The target is a Sel1 repeat family protein from Rhodobacterales.

Target sequence: MVLRLISSLLLINLASISYAGSECDHLAALEADPLSVSGPIRFEDLNAEMVIDACSEAIVTSQEKMERARFTLQRARGYFRAGNAAAAVNDLLVAYDLGYPAASFGLATAHFLGDGVEKNVSRAETLFLESYSEGVTWSARGLALLYSEVGSDLYDTEKSILWENKFNEEIN

Starting minibinder sequence: FIESVRRAARRLRRLVDEHEGALEELEQEAKDLLYEIARYLINGGTPTEELKAIQEEIFAAYEEVARRMA

Co-folded model of the target and the binder:
């Protein structure tokens, strides 16, 4: 009886760990993330509370650094969706410090838009270049948009066209 | 999305052309529209010729408001 109860509790715990990680991925996978393991979810389709809850559980129970980084990046999307840009940027910084390539894209986007941080196009440029070099093709789109921003110190239509062409050539 | 930003851009242009509304409010509205378009594009939106024209129209309105405020 005791051995059966211990085995049942272990199986329940393993299933909970697997479900939480899978749920985080199914709820919040980022299209731009080349390391995502599930179909992407558009920002407007995110359920903020469900994403934050599932990804928080997945972070706590994750056993691999890159898995934890993926879940942390995906939780940041939930925090953005909830309007908590400060918590979102904190999560992006954690995933970035873990070496997750898509976190550089997320931080670049935050600096480009001024979401949870002061708008800083030079910092965004640096981060987009970094994430592009790490295989995040969507950072080419980010750079194209950054260089097309009229009134910016970095405005450069030739660079914008070059980076948009790189994105279109590489995205498929 | 595109229909809502098209409508908002036309309203902004009209208000600027007719000298209606507070300049600070028109400036902020232009910034907010440009922000929303940039956010849409970075999140997977398609950069169509129509959307580019809308961005340019909003920015022209923004520049005119900025000139009047200087």
């Amino acid at each position: 009886m005791v051995l059966r109860l211990i085995s049942s509790l272990l199986l329940i715990n393993l299933a909970s760990i697997s479900y939480a990680g899978s749920e985080c991925d199914h709820l919040a996978a980022l299209e731009a993330d080349p390391l995502s393991v599930s179909g992407p979810i558009r920002f407007e389709d995110l359920n903020a509370e469900m994403v934050i809850d599932a990804c928080s559980e997945a972070i706590v129970t994750s056993q691999e650094k890159m898995e934890r980084a993926r879940f942390t990046l995906q939780r940041a999307r939930g925090y953005f969706r909830a309007g908590n840009a400060a918590a979102a940027v904190n999560d992006l910084l954690v995933a970035y410090d873990l070496g997750y390539p898509a976190a550089s894209f997320g931080l670049a986007t935050a600096h480009f838009l001024g979401d949870g941080v002061e708008k800083n196009v030079s910092r965004a440029e640096t981060l987009f270049l970094e994430s592009y070099s790490e295989g995040v093709t969507w950072s080419a789109r980010g750079l194209a948009l950054l260089y097309s921003e009229v009134g910016s110190d970095l405005y450069d239509t030739e660079k914008s066209i070059l980076w948009e062409n790189k994105f279109n050539e590489e995205i498929n | 999305f595109i229909e809502s930003v098209r409508r908002a851009a036309r309203r902004l242009r009209r208000l600027v052309d007719e000298h209606e509304g507070a300049l600070e409010e028109l400036e902020q509205e232009a910034k907010d529209l440009l922000y929303e378009i940039a956010r849409y594009l970075i999140n997977g939106g398609t950069p169509t010729e129509e959307l580019k024209a809308i961005q340019e129209e909003i920015f022209a309105a923004y520049e005119e408001v900025a000139r009047r405020m200087a």

Nothing here was measured in a lab: the structures come from a prediction model, and every effect is judged from its assessment of the interface.

The first candidate makes the substitutions R39H and L41K in helix 2 of the starting design, which serves as the template. Predicted binding is greatly reduced. In the template, R39 lies against target L113 and L41 against target L145, but the candidate cannot be placed reliably on the target, so its contacts are unknown. A charged lysine is plausibly a poor partner for a leucine, although the histidine may share the blame.

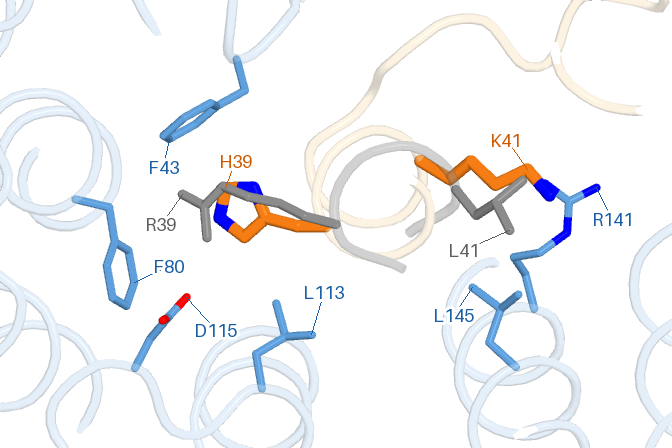
R39H and L41K near target L113, D115, R141 and L145, with old side chains in gray, new ones in orange and target residues in blue. Dashes in these pictures mark polar contacts in a single prediction; the description keeps to bonds found in a majority of the models.

F59L, in helix 3, leaves predicted binding essentially unchanged. The leucine rests on target V150 just as the phenylalanine does, which suggests that this hydrophobic contact does not need an aromatic ring. The template keeps F59.

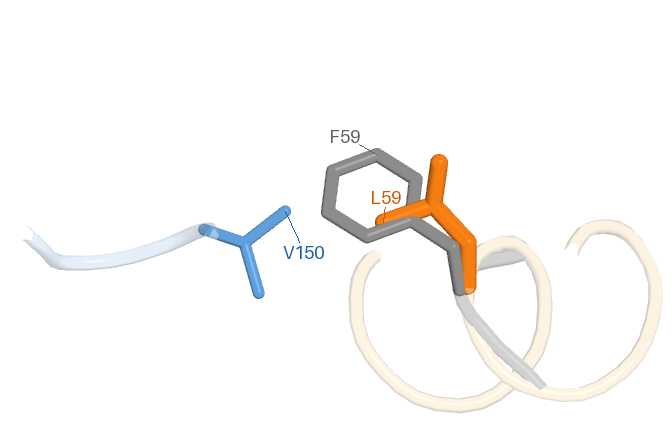
F59L beside target V150, with the old binder laid onto the new pose.

A candidate combining Y35H in helix 2 with Q55R in helix 3 comes out far ahead in the prediction. Y35 lies against target L113 and D115 and hydrogen bonds to D115. The smaller histidine keeps the L113 contact and hydrogen bonds to that residue's backbone instead. Q55 has no consistent partner, whereas the longer arginine reaches target S148 with a hydrogen bond. Binder A38 also settles against target F112. The gain may come from a polar anchor on each helix and a closer fit between them, but neither substitution is tested alone. Both enter the template.

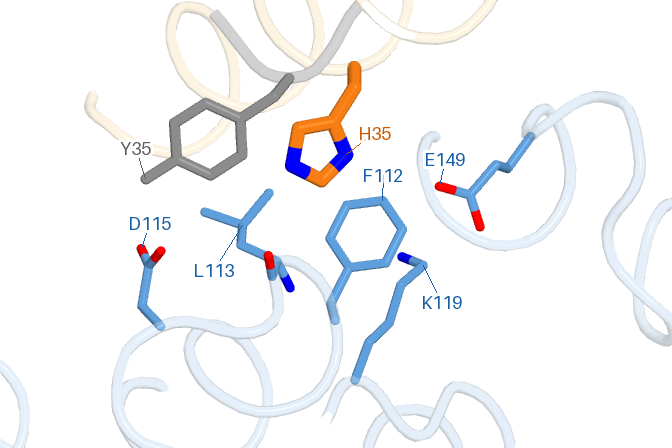
Y35H with target F112, L113, D115, K119 and E149.

G44W, in the loop between helices 2 and 3, is predicted to weaken binding. The glycine only grazes target E31 and W138. The tryptophan finds a contact with target R42, while binder I42 leaves target R141 for F128. Glycine allows backbone turns that other residues find difficult, so a bulky replacement may disturb the loop by more than its new contact is worth.

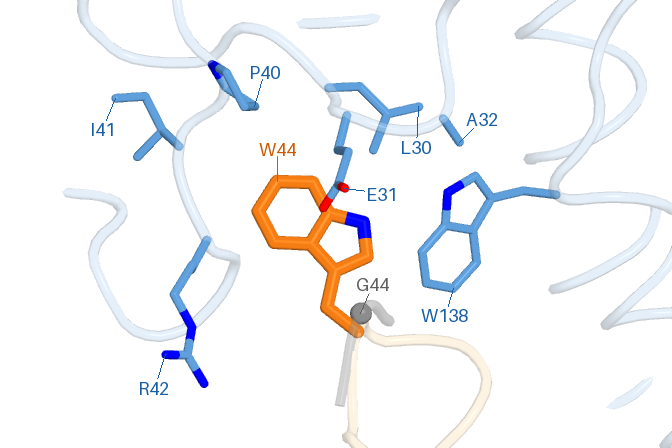
G44W among target E31, R42, W138 and their neighbors.

With R39Y and the loop substitution P47W, predicted binding is weaker. Proline hardly reaches target R141 in this template, while tryptophan spreads across target R141, A144, L145, S148 and E164. Y39 meets target F43 and L113, but cannot make the salt bridge that R39 forms with target D115. Although binder H35 gains a hydrogen bond to D115, binder A38 loses target F112 and binder Y62 loses target V150. A larger footprint at one position apparently does not make up for the losses elsewhere, and the template stands.

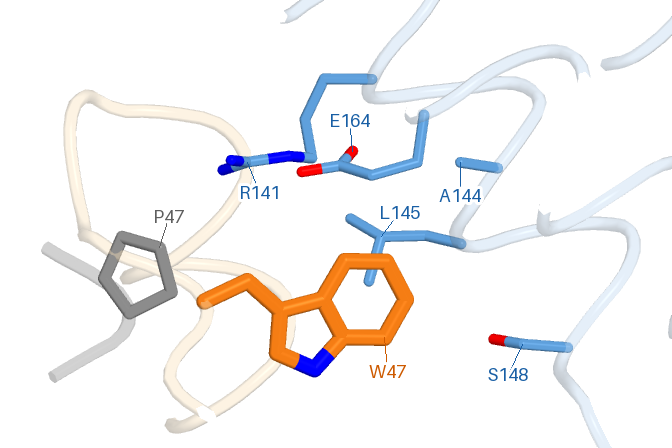
P47W with target R141, A144, L145, S148 and E164.

The helix 2 substitution K31R falls far behind in the prediction. Lysine and arginine are both positively charged, and each only brushes target V150. Binder I42 again trades target R141 for F128, hinting at a shifted fit, but the contacts do not explain so large an effect.

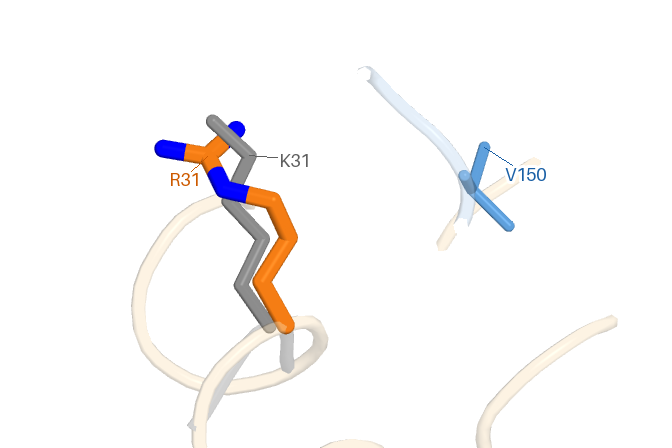
K31R near target V150.

Pairing R39I with L41V sharply reduces predicted binding. The model finds no dependable binding arrangement for this candidate. Isoleucine cannot replace the charge that R39 offers target D115, and valine has less reach than leucine toward target L145. Both new residues also branch close to the backbone, which is less favorable in a helix. Any of these factors could contribute.

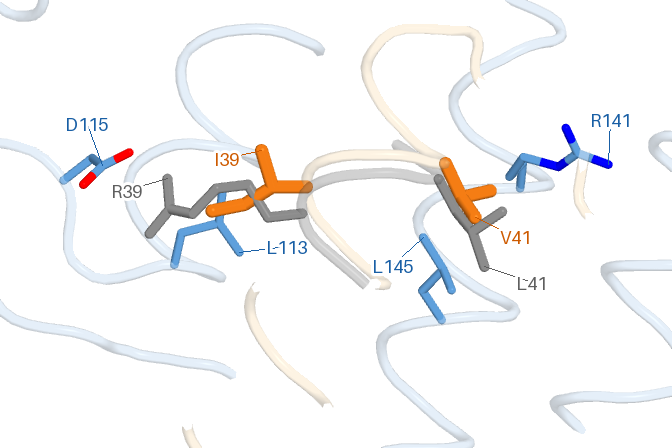
L41V and R39I near target L113, D115, R141 and L145.

Y62F, in helix 3, makes predicted binding much weaker. The tyrosine sits against target V150, while the phenylalanine has no lasting target contact. Changes reach helix 2 as well: binder A38, R39 and I42 lose target F112, L113 and R141, respectively, despite new contacts elsewhere. Only a hydroxyl group is removed, so it may help position the ring, although no hydrogen bond from it to the target is seen.

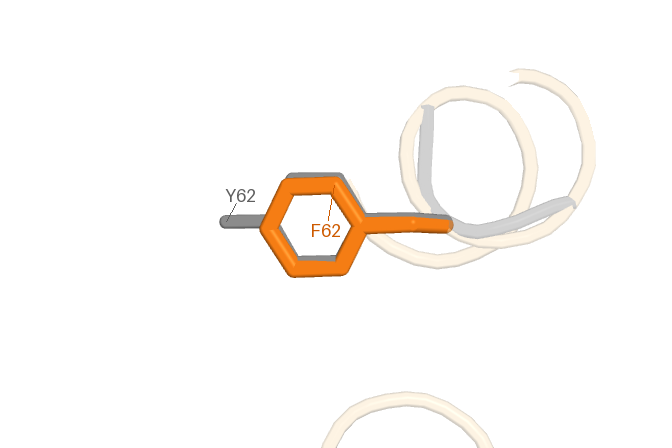
Y62F, with the old binder laid onto the new pose and no target residue close enough to be drawn.

The candidate with L34E in helix 2 and R55Y in helix 3 comes out far behind in the prediction. L34 makes a hydrophobic contact with target V150, whereas the glutamate only skims target S148, E149 and V150. Y55 still hydrogen bonds to S148, through the target's backbone. A likely cost is replacing a nonpolar contact with a negative charge near the acidic E149, though the loss of the arginine may matter too.

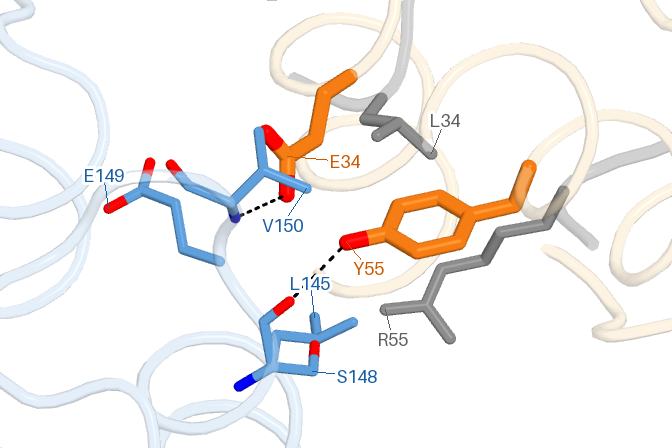
R55Y and L34E with target L145, S148, E149 and V150.

P47Y is predicted to strengthen binding. The proline makes only glancing contact with target R141, and the tyrosine lightly touches both R141 and E164. An aromatic ring with a polar tip suits a surface of long charged side chains, but contacts this faint explain the gain only in part. Because the substitution is made alone, it can take the credit, and Y47 joins the template.

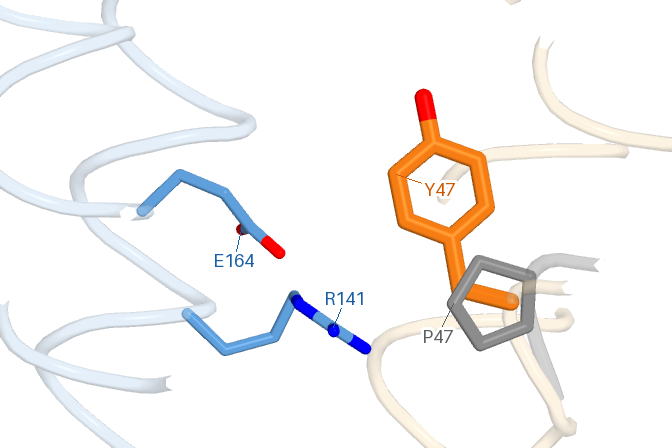
P47Y beside target R141 and E164.

Predicted binding drops steeply when R39N is combined with F59W. Asparagine still meets target L113 but, being short and neutral, forms no salt bridge with target D115. The tryptophan lies against target Y155 instead of V150. Each substitution thus gives up a template interaction, and their costs cannot be separated.

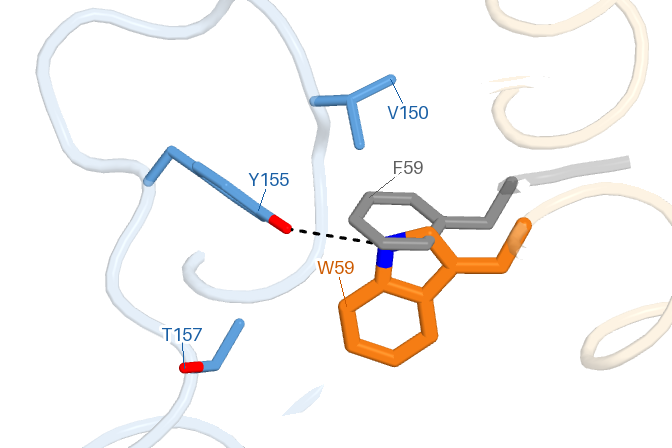
F59W with target V150, Y155 and T157.

H35W together with F59S reduces predicted binding. The tryptophan keeps the contact with target L113 and hydrogen bonds to its backbone, but the small, polar serine scarcely reaches target V150. Binder L34 also loses V150, and binder R39 loses its salt bridge with target D115. Thinner hydrophobic cover on V150 is one possible cause, and crowding of R39 by the large ring one helical turn away is another.

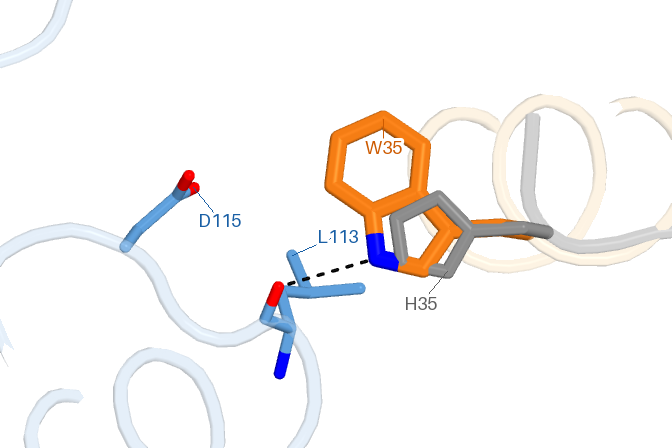
H35W beside target L113 and D115.

For I42M with Y47W, predicted binding is much weaker. I42, on helix 2, nestles among target F105, T109, R141 and L145. Methionine keeps F105 and L145 but exchanges T109 and R141 for F128 and G142. W47 lies on target L145 rather than near R141 and E164. Neither position now engages R141, which may be part of the cost.

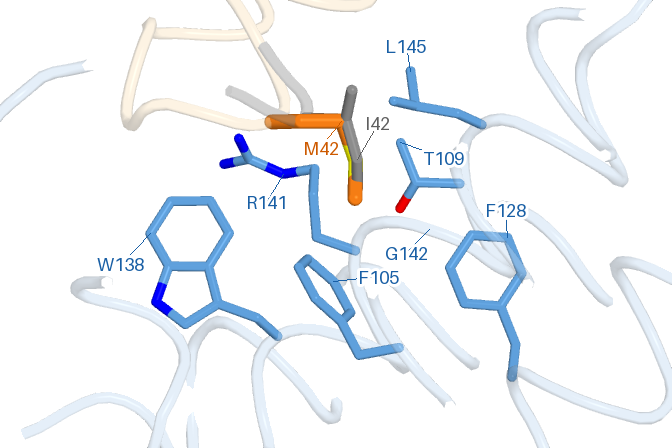
I42M among target F105, T109, F128, R141, G142 and L145.

A candidate carrying L34M and F59V comes out ahead in the prediction. Both positions contact target V150 before and after the change, so the contacts alone do not account for the improvement. A flexible methionine and a compact valine may simply fit around V150 better while keeping its surroundings nonpolar. Their separate contributions are unknown, and both are carried into the template.

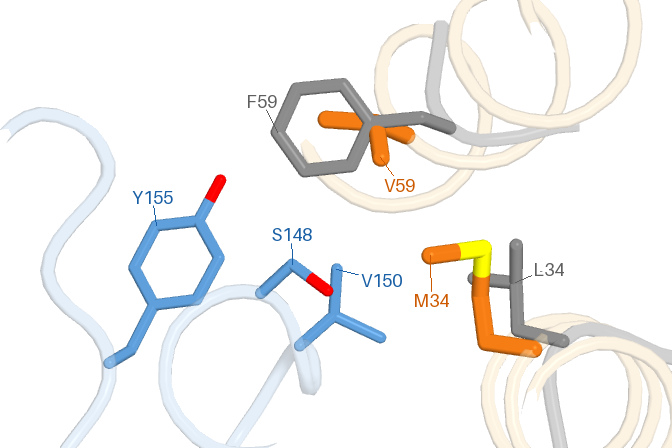
F59V and L34M with target S148, V150 and Y155.

I42F on its own greatly reduces predicted binding. The phenylalanine keeps target F105, T109 and L145 and adds F112, F128 and G142, but it loses R141, and binder A38 comes away from target L145. As with methionine, the side chain turns up against F128 and G142 instead of R141. This site seems to favor the compact, branched shape of isoleucine, and touching more residues does not mean fitting better.

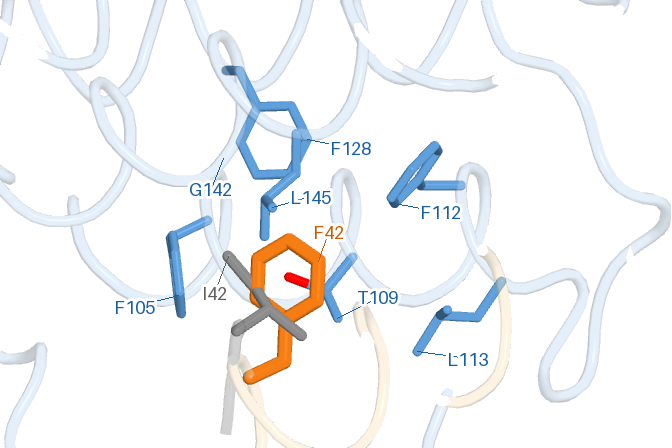
I42F among target F105, T109, F112, F128, G142 and L145.

R39S with L41F is predicted to weaken binding severely. No trustworthy complex emerges from which to read new contacts. Serine cannot form a salt bridge with target D115, and phenylalanine may fit poorly against target L145. All three candidates that change both 39 and 41 lack a reliable placement, while those that change 39 and spare 41 keep one. This points to a role for L41, although it is never changed alone.

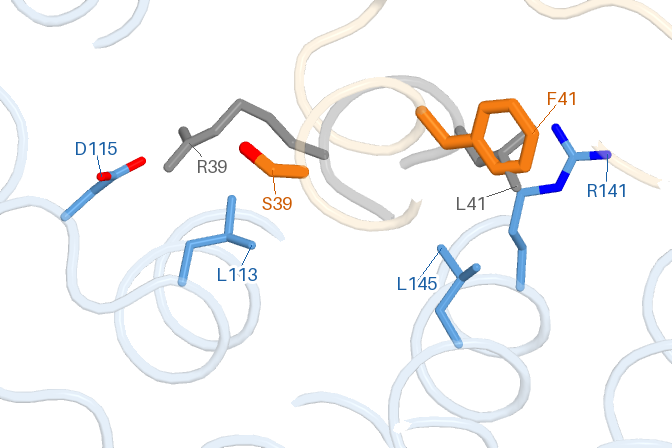
L41F and R39S near target L113, D115, R141 and L145.

Combining R39M with R55E leaves the candidate far behind in the prediction. Methionine preserves the contact with target L113, much as the nonpolar stem of arginine does, but the salt bridge to target D115 is gone. The glutamate loses the hydrogen bond to target S148 and finds no regular partner. Removing two positive charges and adding a negative one probably suits this surface poorly, given its acidic residues.

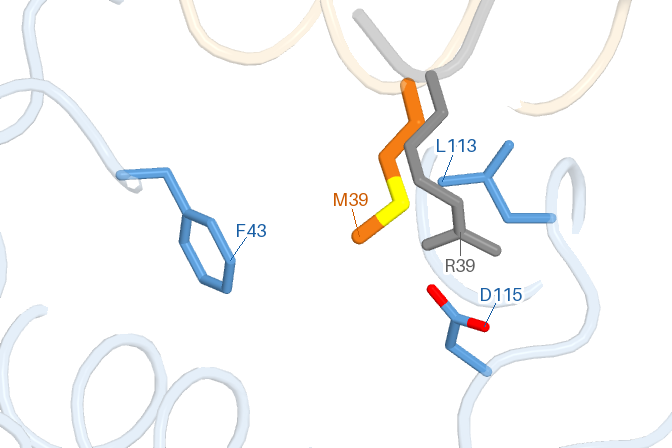
R39M with target F43, L113 and D115.

With I42K and Y62A, predicted binding is far weaker. The model cannot settle on a credible placement. Lysine would bring a charge into the largely nonpolar site around target F105 and L145, and alanine removes the ring that rests on target V150. Either could be enough, since both positions also prove sensitive to milder single substitutions.

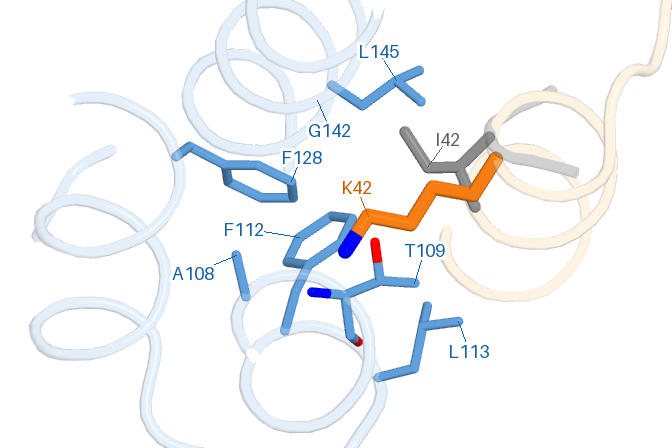
I42K near target T109, F112, F128 and L145, with the candidate laid onto the earlier design's pose.

The best design overall is the template carrying L34M, Y35H, P47Y, Q55R and F59V. Its interface is modelled with confidence, and its predicted binding is much stronger than that of the starting design.

Final sequence: FIESVRRAARRLRRLVDEHEGALEELEQEAKDLMHEIARYLINGGTYTEELKAIREEIVAAYEEVARRMA

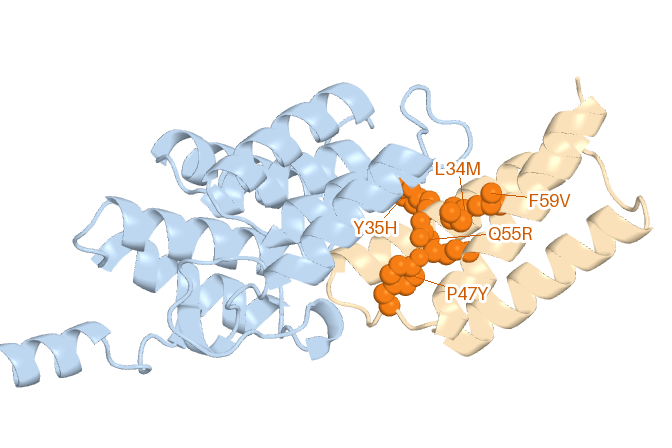
The whole final complex, with the target in pale blue, the binder in pale orange and the side chains that differ from the start as orange spheres.

Against this target, the predictions favor a closely fitted hydrophobic center on binder helix 2. A38 lies against target F112 and L145, L41 against L145, and I42 among F105, T109, R141 and L145. Isoleucine fares best of the residues tried at 42, and leucine is the safest choice at 41. A second patch surrounds target V150, covered by binder M34, V59 and Y62. It appears to want nonpolar side chains at 34 and 59, with no need for a ring at 59, and tyrosine specifically at 62.

Around these patches, the predictions favor residues that can make polar interactions: binder H35 against target L113, R39 lying on L113 and pairing with D115, R55 hydrogen bonding to S148, and Y47 resting on R141 and E164 in the final model. Every candidate that replaces R39 or R55 falls behind, though always with a second substitution present. The predictions argue against charged or small polar residues in the hydrophobic patches, extra bulk at 42 or 44, and changes that draw position 42 from target R141 toward F128. They also caution against assuming that a conservative substitution is harmless, since K31R and Y62F each carry a large predicted cost.